Mutating a nanobody against a Desulfovibrio DUF488 family protein

The target is a DUF488 family protein from Desulfovibrio, possibly one domain of it.

Target sequence: MSIILHRVYEHCLPDADVRILVDRIWPRGIAKAAASWDVWLKDIAPSSELRKWFAHDRGKWNEFQKRYTAELDASGAPLVRLRELLAAHGTAVFLYAAKDQDCNNAVALKNYLESRP

Starting nanobody, numbered sequentially along the chain: EVQLVESGGGLVQTGGSLRLSCTASGSSTGVLYMGWYRQVPGTQYELVAGINRRGRIYYEDSVKGRFTISRDNAKNTLYLQMNSLKPEDTGMYYCAGRFKFQEPSSWGQGTQVTVSS

Structure prediction before any mutation:
């Protein structure tokens, strides 16, 4: 299983077996018919409360990862669904909208999954 | 540019069957991902079943054992055999596909499935 992270607004989208949007909020400026993802799995994303608290603040990155990990540990059907998609398709792209390509929910989600195969 | 046209929807009683078809036309060099999606008004699109370029298949939990996705490469047609239909399967069903050298994904116009109790 291979997970590639790609910002939804960047050019040259990776060619993978499945492309999954892992944000809770639909990316601004993209119509449904123009979407680059195969699946929108919004319920895997951090809660709205956690997202608003983090507000892309790098100073909160370590704590954000801890809180999001706790949300994922408590997650039911969304995590099961994501693991089934990954098992079925082998290679995946996680699409996200955040400008910070190092400290975002997709990075945290990938780290979570790779630490718990 | 690939166009997708769905057919096969209709009104059926609980326990009945329907077979949805999705025919791809236009210029294309290959399928990367295709899937069937459904939407109940006021809800988000749900991936029901998907198939990647290597033939690996994903099913949503609620349809496993009842629905079968398949492809006929010679006819450029994607099928969804829907058995043991339930009222909760009611919705607008869309075919969508991601094709080589074509962004964004192509979507059909949808076909209505209505399951009466």

All structures and binding effects here are computational predictions, not laboratory measurements.

Per the model, Y58S in CDR2 probably impaired recognition of the target severely. The tyrosine had packed against target E84, L85 and H89, and with serine no reliable pose emerged. Serine was presumably too small to cover that patch.

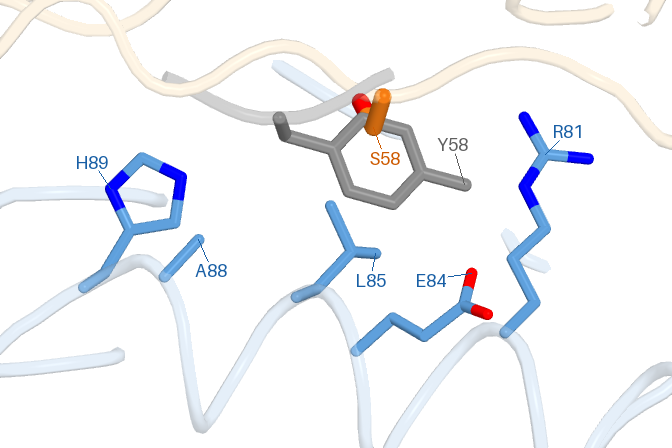
Y58S near target E84, L85 and H89, with the old side chain gray, the new one orange and target residues blue. In every panel, a dashed line is a polar contact in that particular model; the discussion ignores those that don't recur across predictions.

All told, the I57E variant was predicted to bind more strongly, and it became the parent. In CDR2, the isoleucine had only grazed target A88, and glutamate grazed A88 and H89. Such faint contacts did not explain the gain.

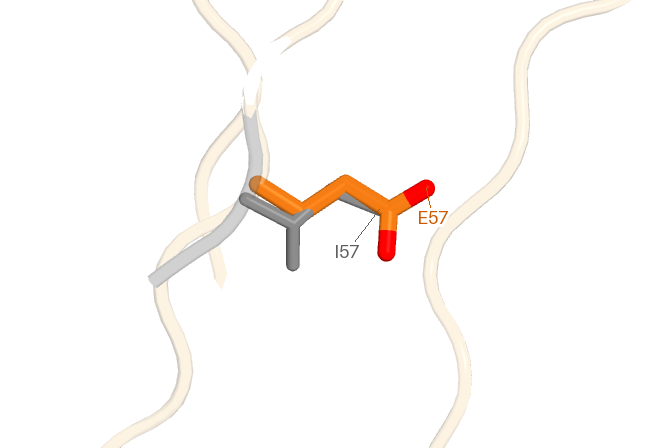
I57E, with no target residue close enough to draw.

Y58S, repeated on this parent, gave a large predicted affinity loss. Here the tyrosine had hydrogen-bonded to target R81 and packed on E84, L85, A88 and H89. Serine again left the complex unresolved, probably for lack of reach.

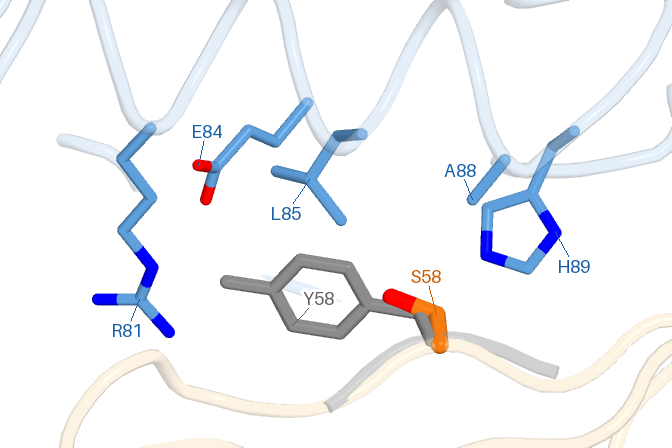
Y58S laid onto the parent's pose, near target R81, E84, L85 and H89.

Relative to the parent, Y33F in CDR1 made a far poorer predicted binder. The tyrosine had packed on target V18, D38 and H89 and hydrogen-bonded to H89. No dependable pose survived removal of its hydroxyl, suggesting that this particular parent relied on that bond.

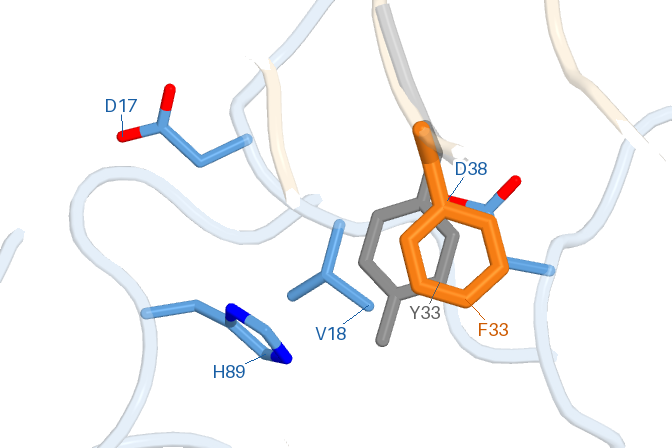
Y33F laid onto the parent's pose, near target V18, D38 and H89.

After Y58K, the binder showed a steep loss in predicted affinity and could not be placed with confidence. Lysine could in principle pair with target E84, but it lacks a flat packing face and would bring positive charge near target R81.

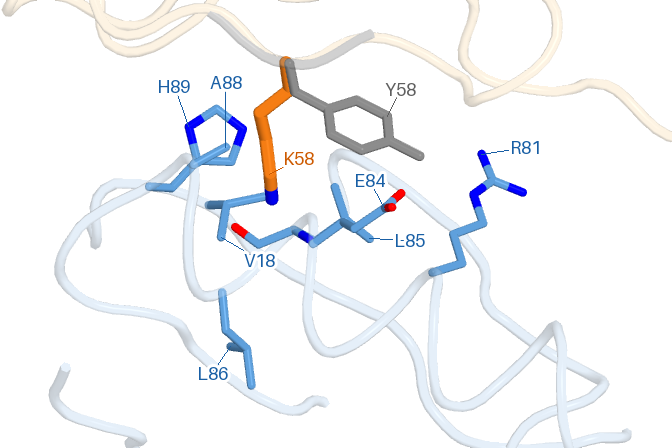
Y58K laid onto the parent's pose, near target R81, E84, L85 and H89.

With R53L/R98S swapped in, the binder ended up much weaker in the model, with no settled pose. R53 in CDR2 had packed on target A16 and salt-bridged D17. R98 in CDR3 had salt-bridged target D38, hydrogen-bonded to the A16 backbone and packed on R19 despite their like charges. Two ion pairs went at once, so neither mutation could be blamed individually.

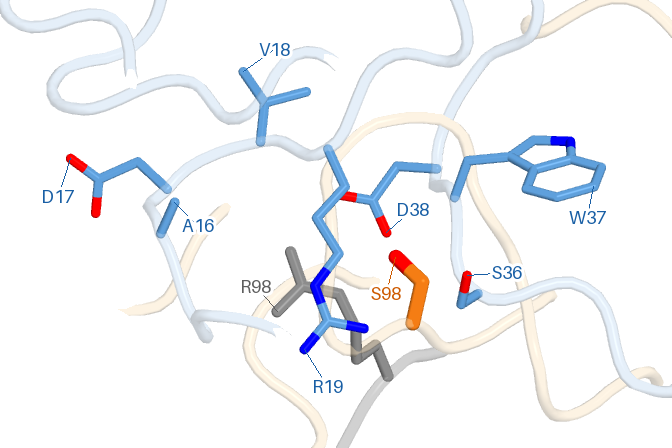
R98S laid onto the parent's pose, near target A16, R19 and D38.

According to the model, Y33F/Y58F probably hurt recognition badly. Both rings remained, but the hydroxyls bonding to target H89 and R81 were gone, and the docking became uncertain. Y33F alone had already done as much on this parent, so little was learned about Y58F.

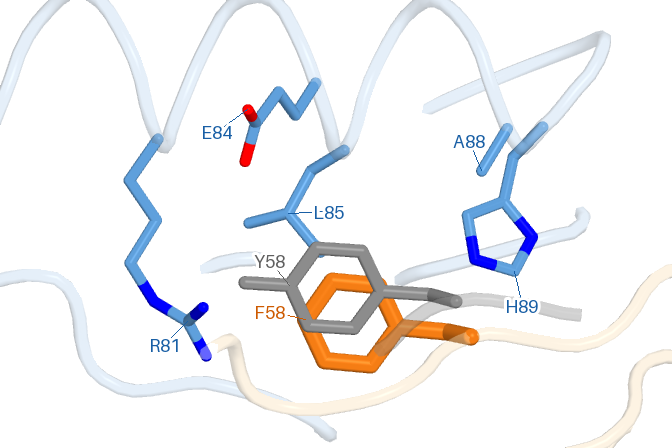
Y58F near target R81, E84, L85 and H89.

Overall, the E103L variant was predicted to bind far more weakly. This CDR3 glutamate had salt-bridged target R19, while sitting close to the like-charged D15. Leucine kept no lasting contact, so it apparently gave up the ion pair and offered nothing in return.

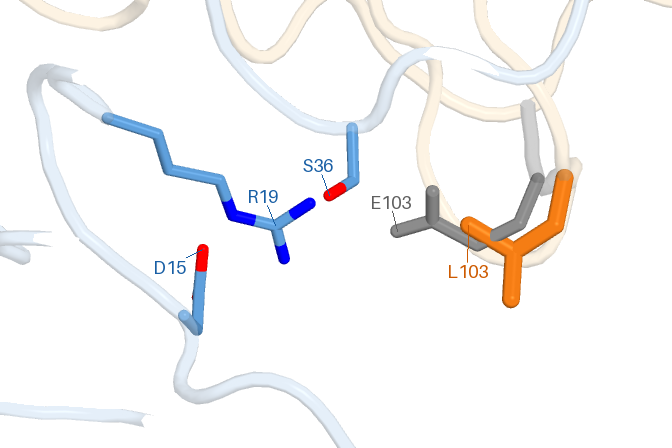
E103L near target D15, R19 and S36.

Y58L/E103P brought a large predicted affinity loss and no trustworthy pose. It removed both the tyrosine bonded to target R81 and the glutamate paired with target R19. Proline may also have constrained CDR3, but these effects could not be separated.

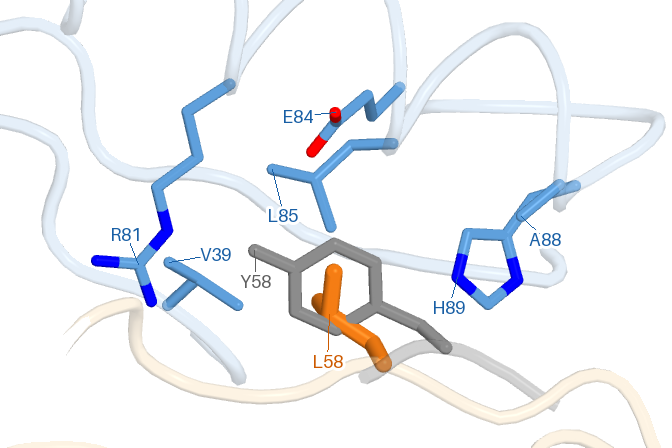
Y58L near target R81, E84, L85 and H89.

Compared with the parent, Y33T made a much poorer predicted binder, without a well-defined complex. Threonine has a hydroxyl, but is probably too short to reach target H89 or replace the ring against V18 and D38.

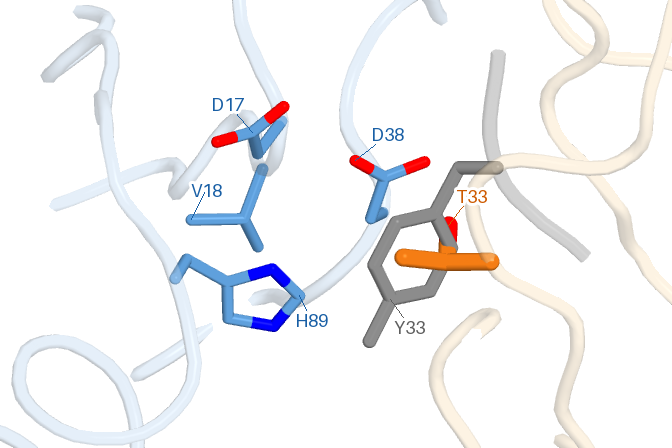
Y33T near target V18, D38 and H89.

After E57L, predicted affinity fell far below the parent's and the pose became unreliable. Glutamate had only brushed target A88 and H89, so contacts again explained little. It outperformed both isoleucine and leucine, perhaps because this peripheral position suited a charged side chain.

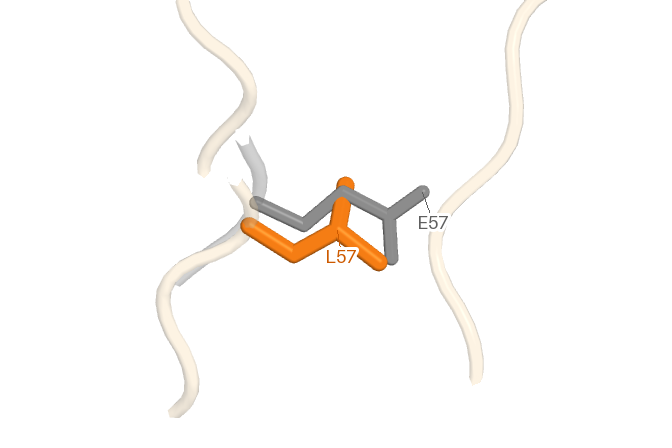
E57L, with no target residue near enough to show.

Swapping in R98L/E103L left a far weaker predicted binder with no clear docking. Leucines could not replace the CDR3 salt bridges to target D38 and R19. E103L had been costly by itself, so the share due to R98L was unknown.

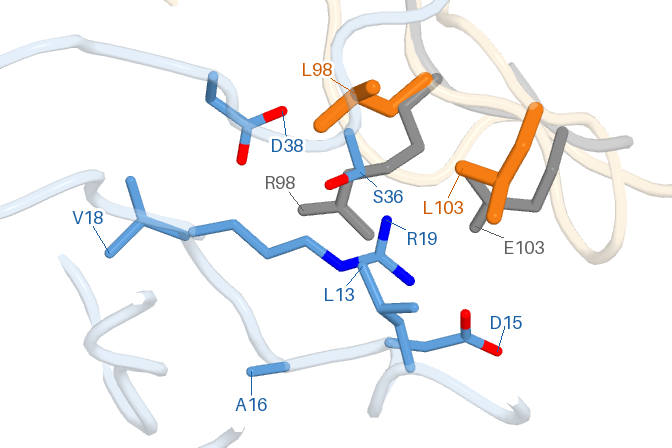
R98L/E103L laid onto the parent's pose, near target D15, R19 and D38.

Per the model, Y58E probably weakened recognition drastically, leaving no credible pose. Glutamate might have paired with target R81, but it would also face E84 and lacks the ring that lay on L85. With serine and lysine, this suggested that neither a small polar group nor a charge could replace aromatic packing.

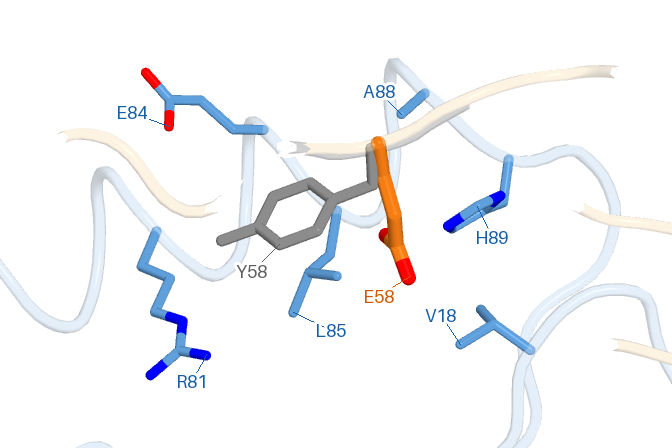
Y58E laid onto the parent's pose, near target R81, E84 and L85.

On balance, the N52S/Y58F variant was predicted to bind much more weakly, and its placement was uncertain. N52 in CDR2 had packed on target D17 and H89 and hydrogen-bonded to H89. Shortening it while removing the hydroxyl bonded to target R81 may have cost two polar contacts, though neither change was tested alone.

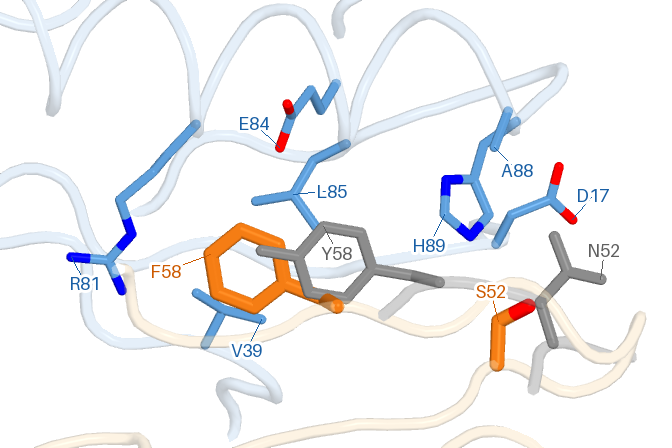
N52S/Y58F near target D17, R81, L85 and H89.

For E57P/R98N, the prediction was a large affinity loss with no convincing complex. Asparagine lacks the charge and length that R98 used to reach target D38. Proline also replaced the helpful glutamate and may have distorted CDR2, so either mutation could have been responsible.

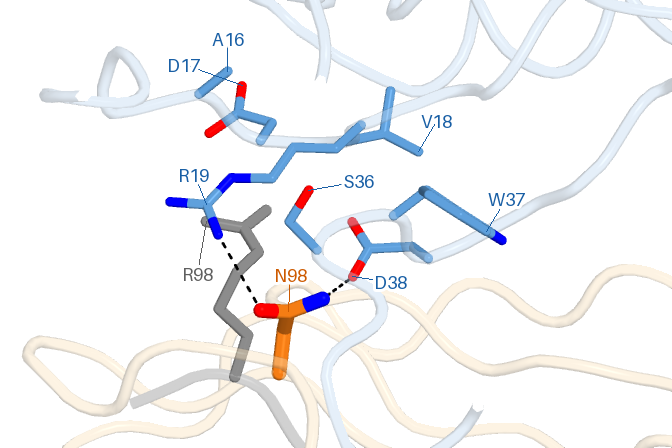
R98N near target A16, R19 and D38.

Relative to the parent, S105R in CDR3 made a better predicted binder and was carried forward. Serine had hardly touched target A33 and A35, whereas arginine packed on W37 and D38 and hydrogen-bonded to their backbones. Its length and hydrogen-bond donors likely suited these exposed backbone groups. Elsewhere, binder F101 gained packing on target D15 and a backbone hydrogen bond to R19, and binder Q102 packed on target C12. Binder E103 lost its salt bridge to target R19, so that pair was evidently dispensable in this arrangement.

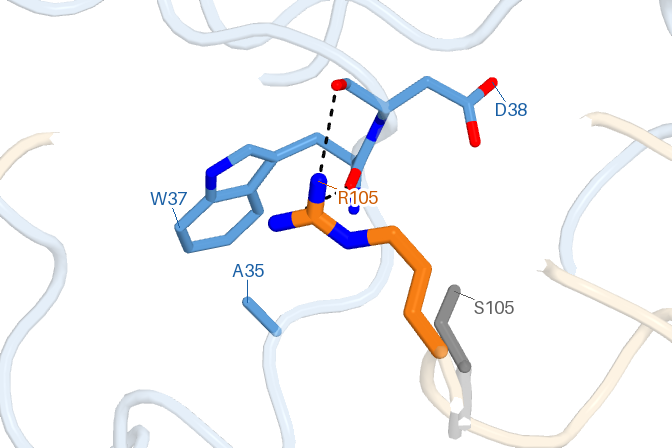
S105R near target A35, W37 and D38.

After R98H/F101H, the binder showed a sharp drop in predicted affinity and no secure pose. Histidine is shorter than arginine and mostly neutral, so it probably could not keep the salt bridge to target D38. The F101 ring on target D15 changed too, leaving the cause unresolved.

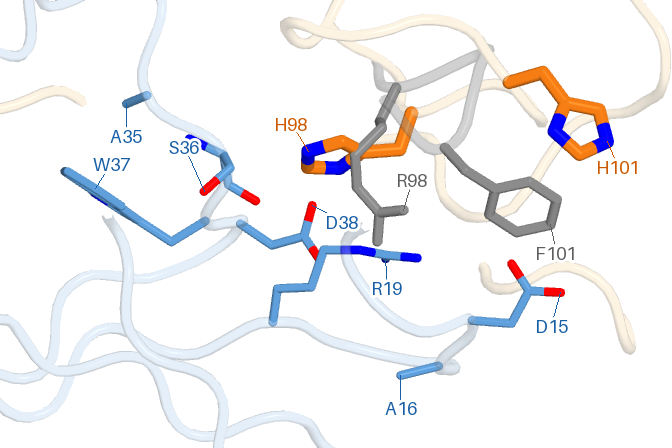
R98H/F101H near target D15, R19 and D38.

With Y33F/P104T swapped in, the binder ended up stronger in the model and became the parent. F33 still packed on target V18 and D38 but no longer touched H89. In CDR3, T104 made no steady contact where proline had packed on target A33 and A34. Binder L32 gained packing on target D15, and binder R56 packed on target A87 and hydrogen-bonded to the E84 backbone. Binder N52 lost its hydrogen bond to target H89, Y58 lost its packing on that histidine, and R53 lost a salt bridge to target D15.

Y33F had been very costly earlier, but now came with both R105 and T104. The interface appeared to have shifted away from target H89, which would make the hydroxyl unnecessary. Neither mutation could be credited alone.

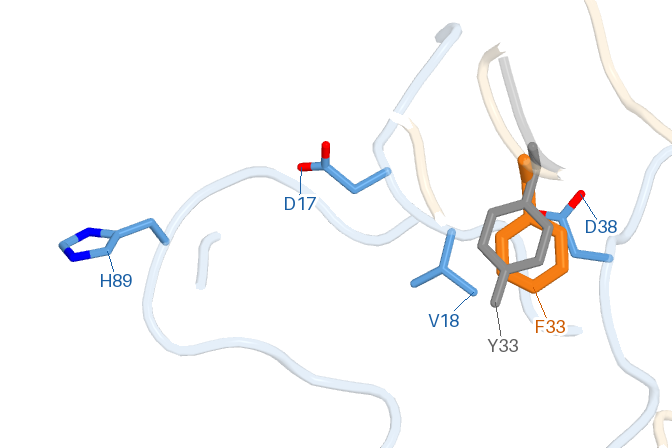
Y33F near target V18, D38 and H89.

Per the model, R53Y probably impaired recognition, so the parent was kept. Arginine had packed on target A16 and D17 and salt-bridged D17. Tyrosine kept only the D17 packing, and binder N52 lost its own packing on that aspartate. This acidic loop seemed to prefer a positive charge to a ring.

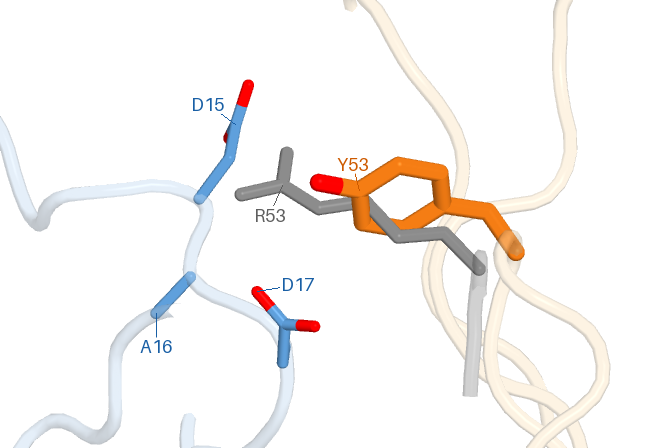
R53Y near target D15, A16 and D17.

The best design overall was Y33F/I57E/P104T/S105R, with a confidently modelled interface and far better predicted binding than the starting nanobody.

Final sequence: EVQLVESGGGLVQTGGSLRLSCTASGSSTGVLFMGWYRQVPGTQYELVAGINRRGREYYEDSVKGRFTISRDNAKNTLYLQMNSLKPEDTGMYYCAGRFKFQETRSWGQGTQVTVSS

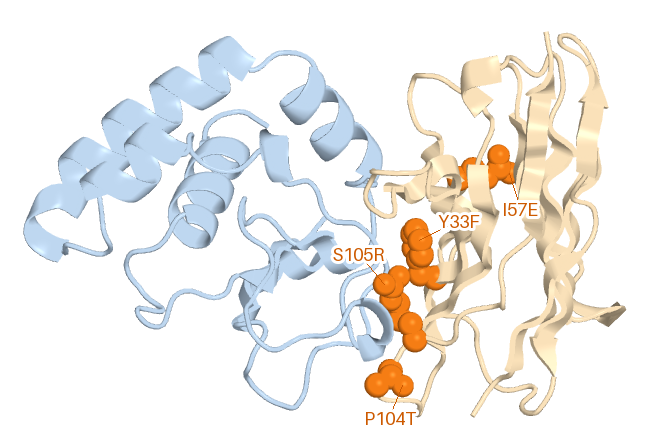
The final complex, with the target pale blue, the binder pale orange and side chains differing from the start as orange spheres.

The predictions favored positive side chains facing the target's acidic residues: binder R53 and R54 on D17, R98 on D38, and K64 on E84. Of these, only R53 was mutated alone, though every variant lacking R98 fared badly. Arginine also suited binder position 105, finally bonding to the target backbone at A35 and W37.

They also favored aromatic rings at binder position 33, against target V18 and D38, and at 58, against target L85. Tyrosine remained the best choice at 58, while phenylalanine served at 33 only alongside T104 and R105. Glutamate was preferred at 57 despite little contact. Binder framework residues Y37, Q44 and L47 rested on target D38, W40 and V39 respectively, but were never varied.

The predictions argued against small or charged replacements for Y58, threonine at 33, leucine at 57 or 103, and neutralizing the arginines that face the target's aspartates. Hydrogen bonds to target H89 and the salt bridge to target R19 looked important early but were absent from the final interface, so their value seemed to depend on the parent.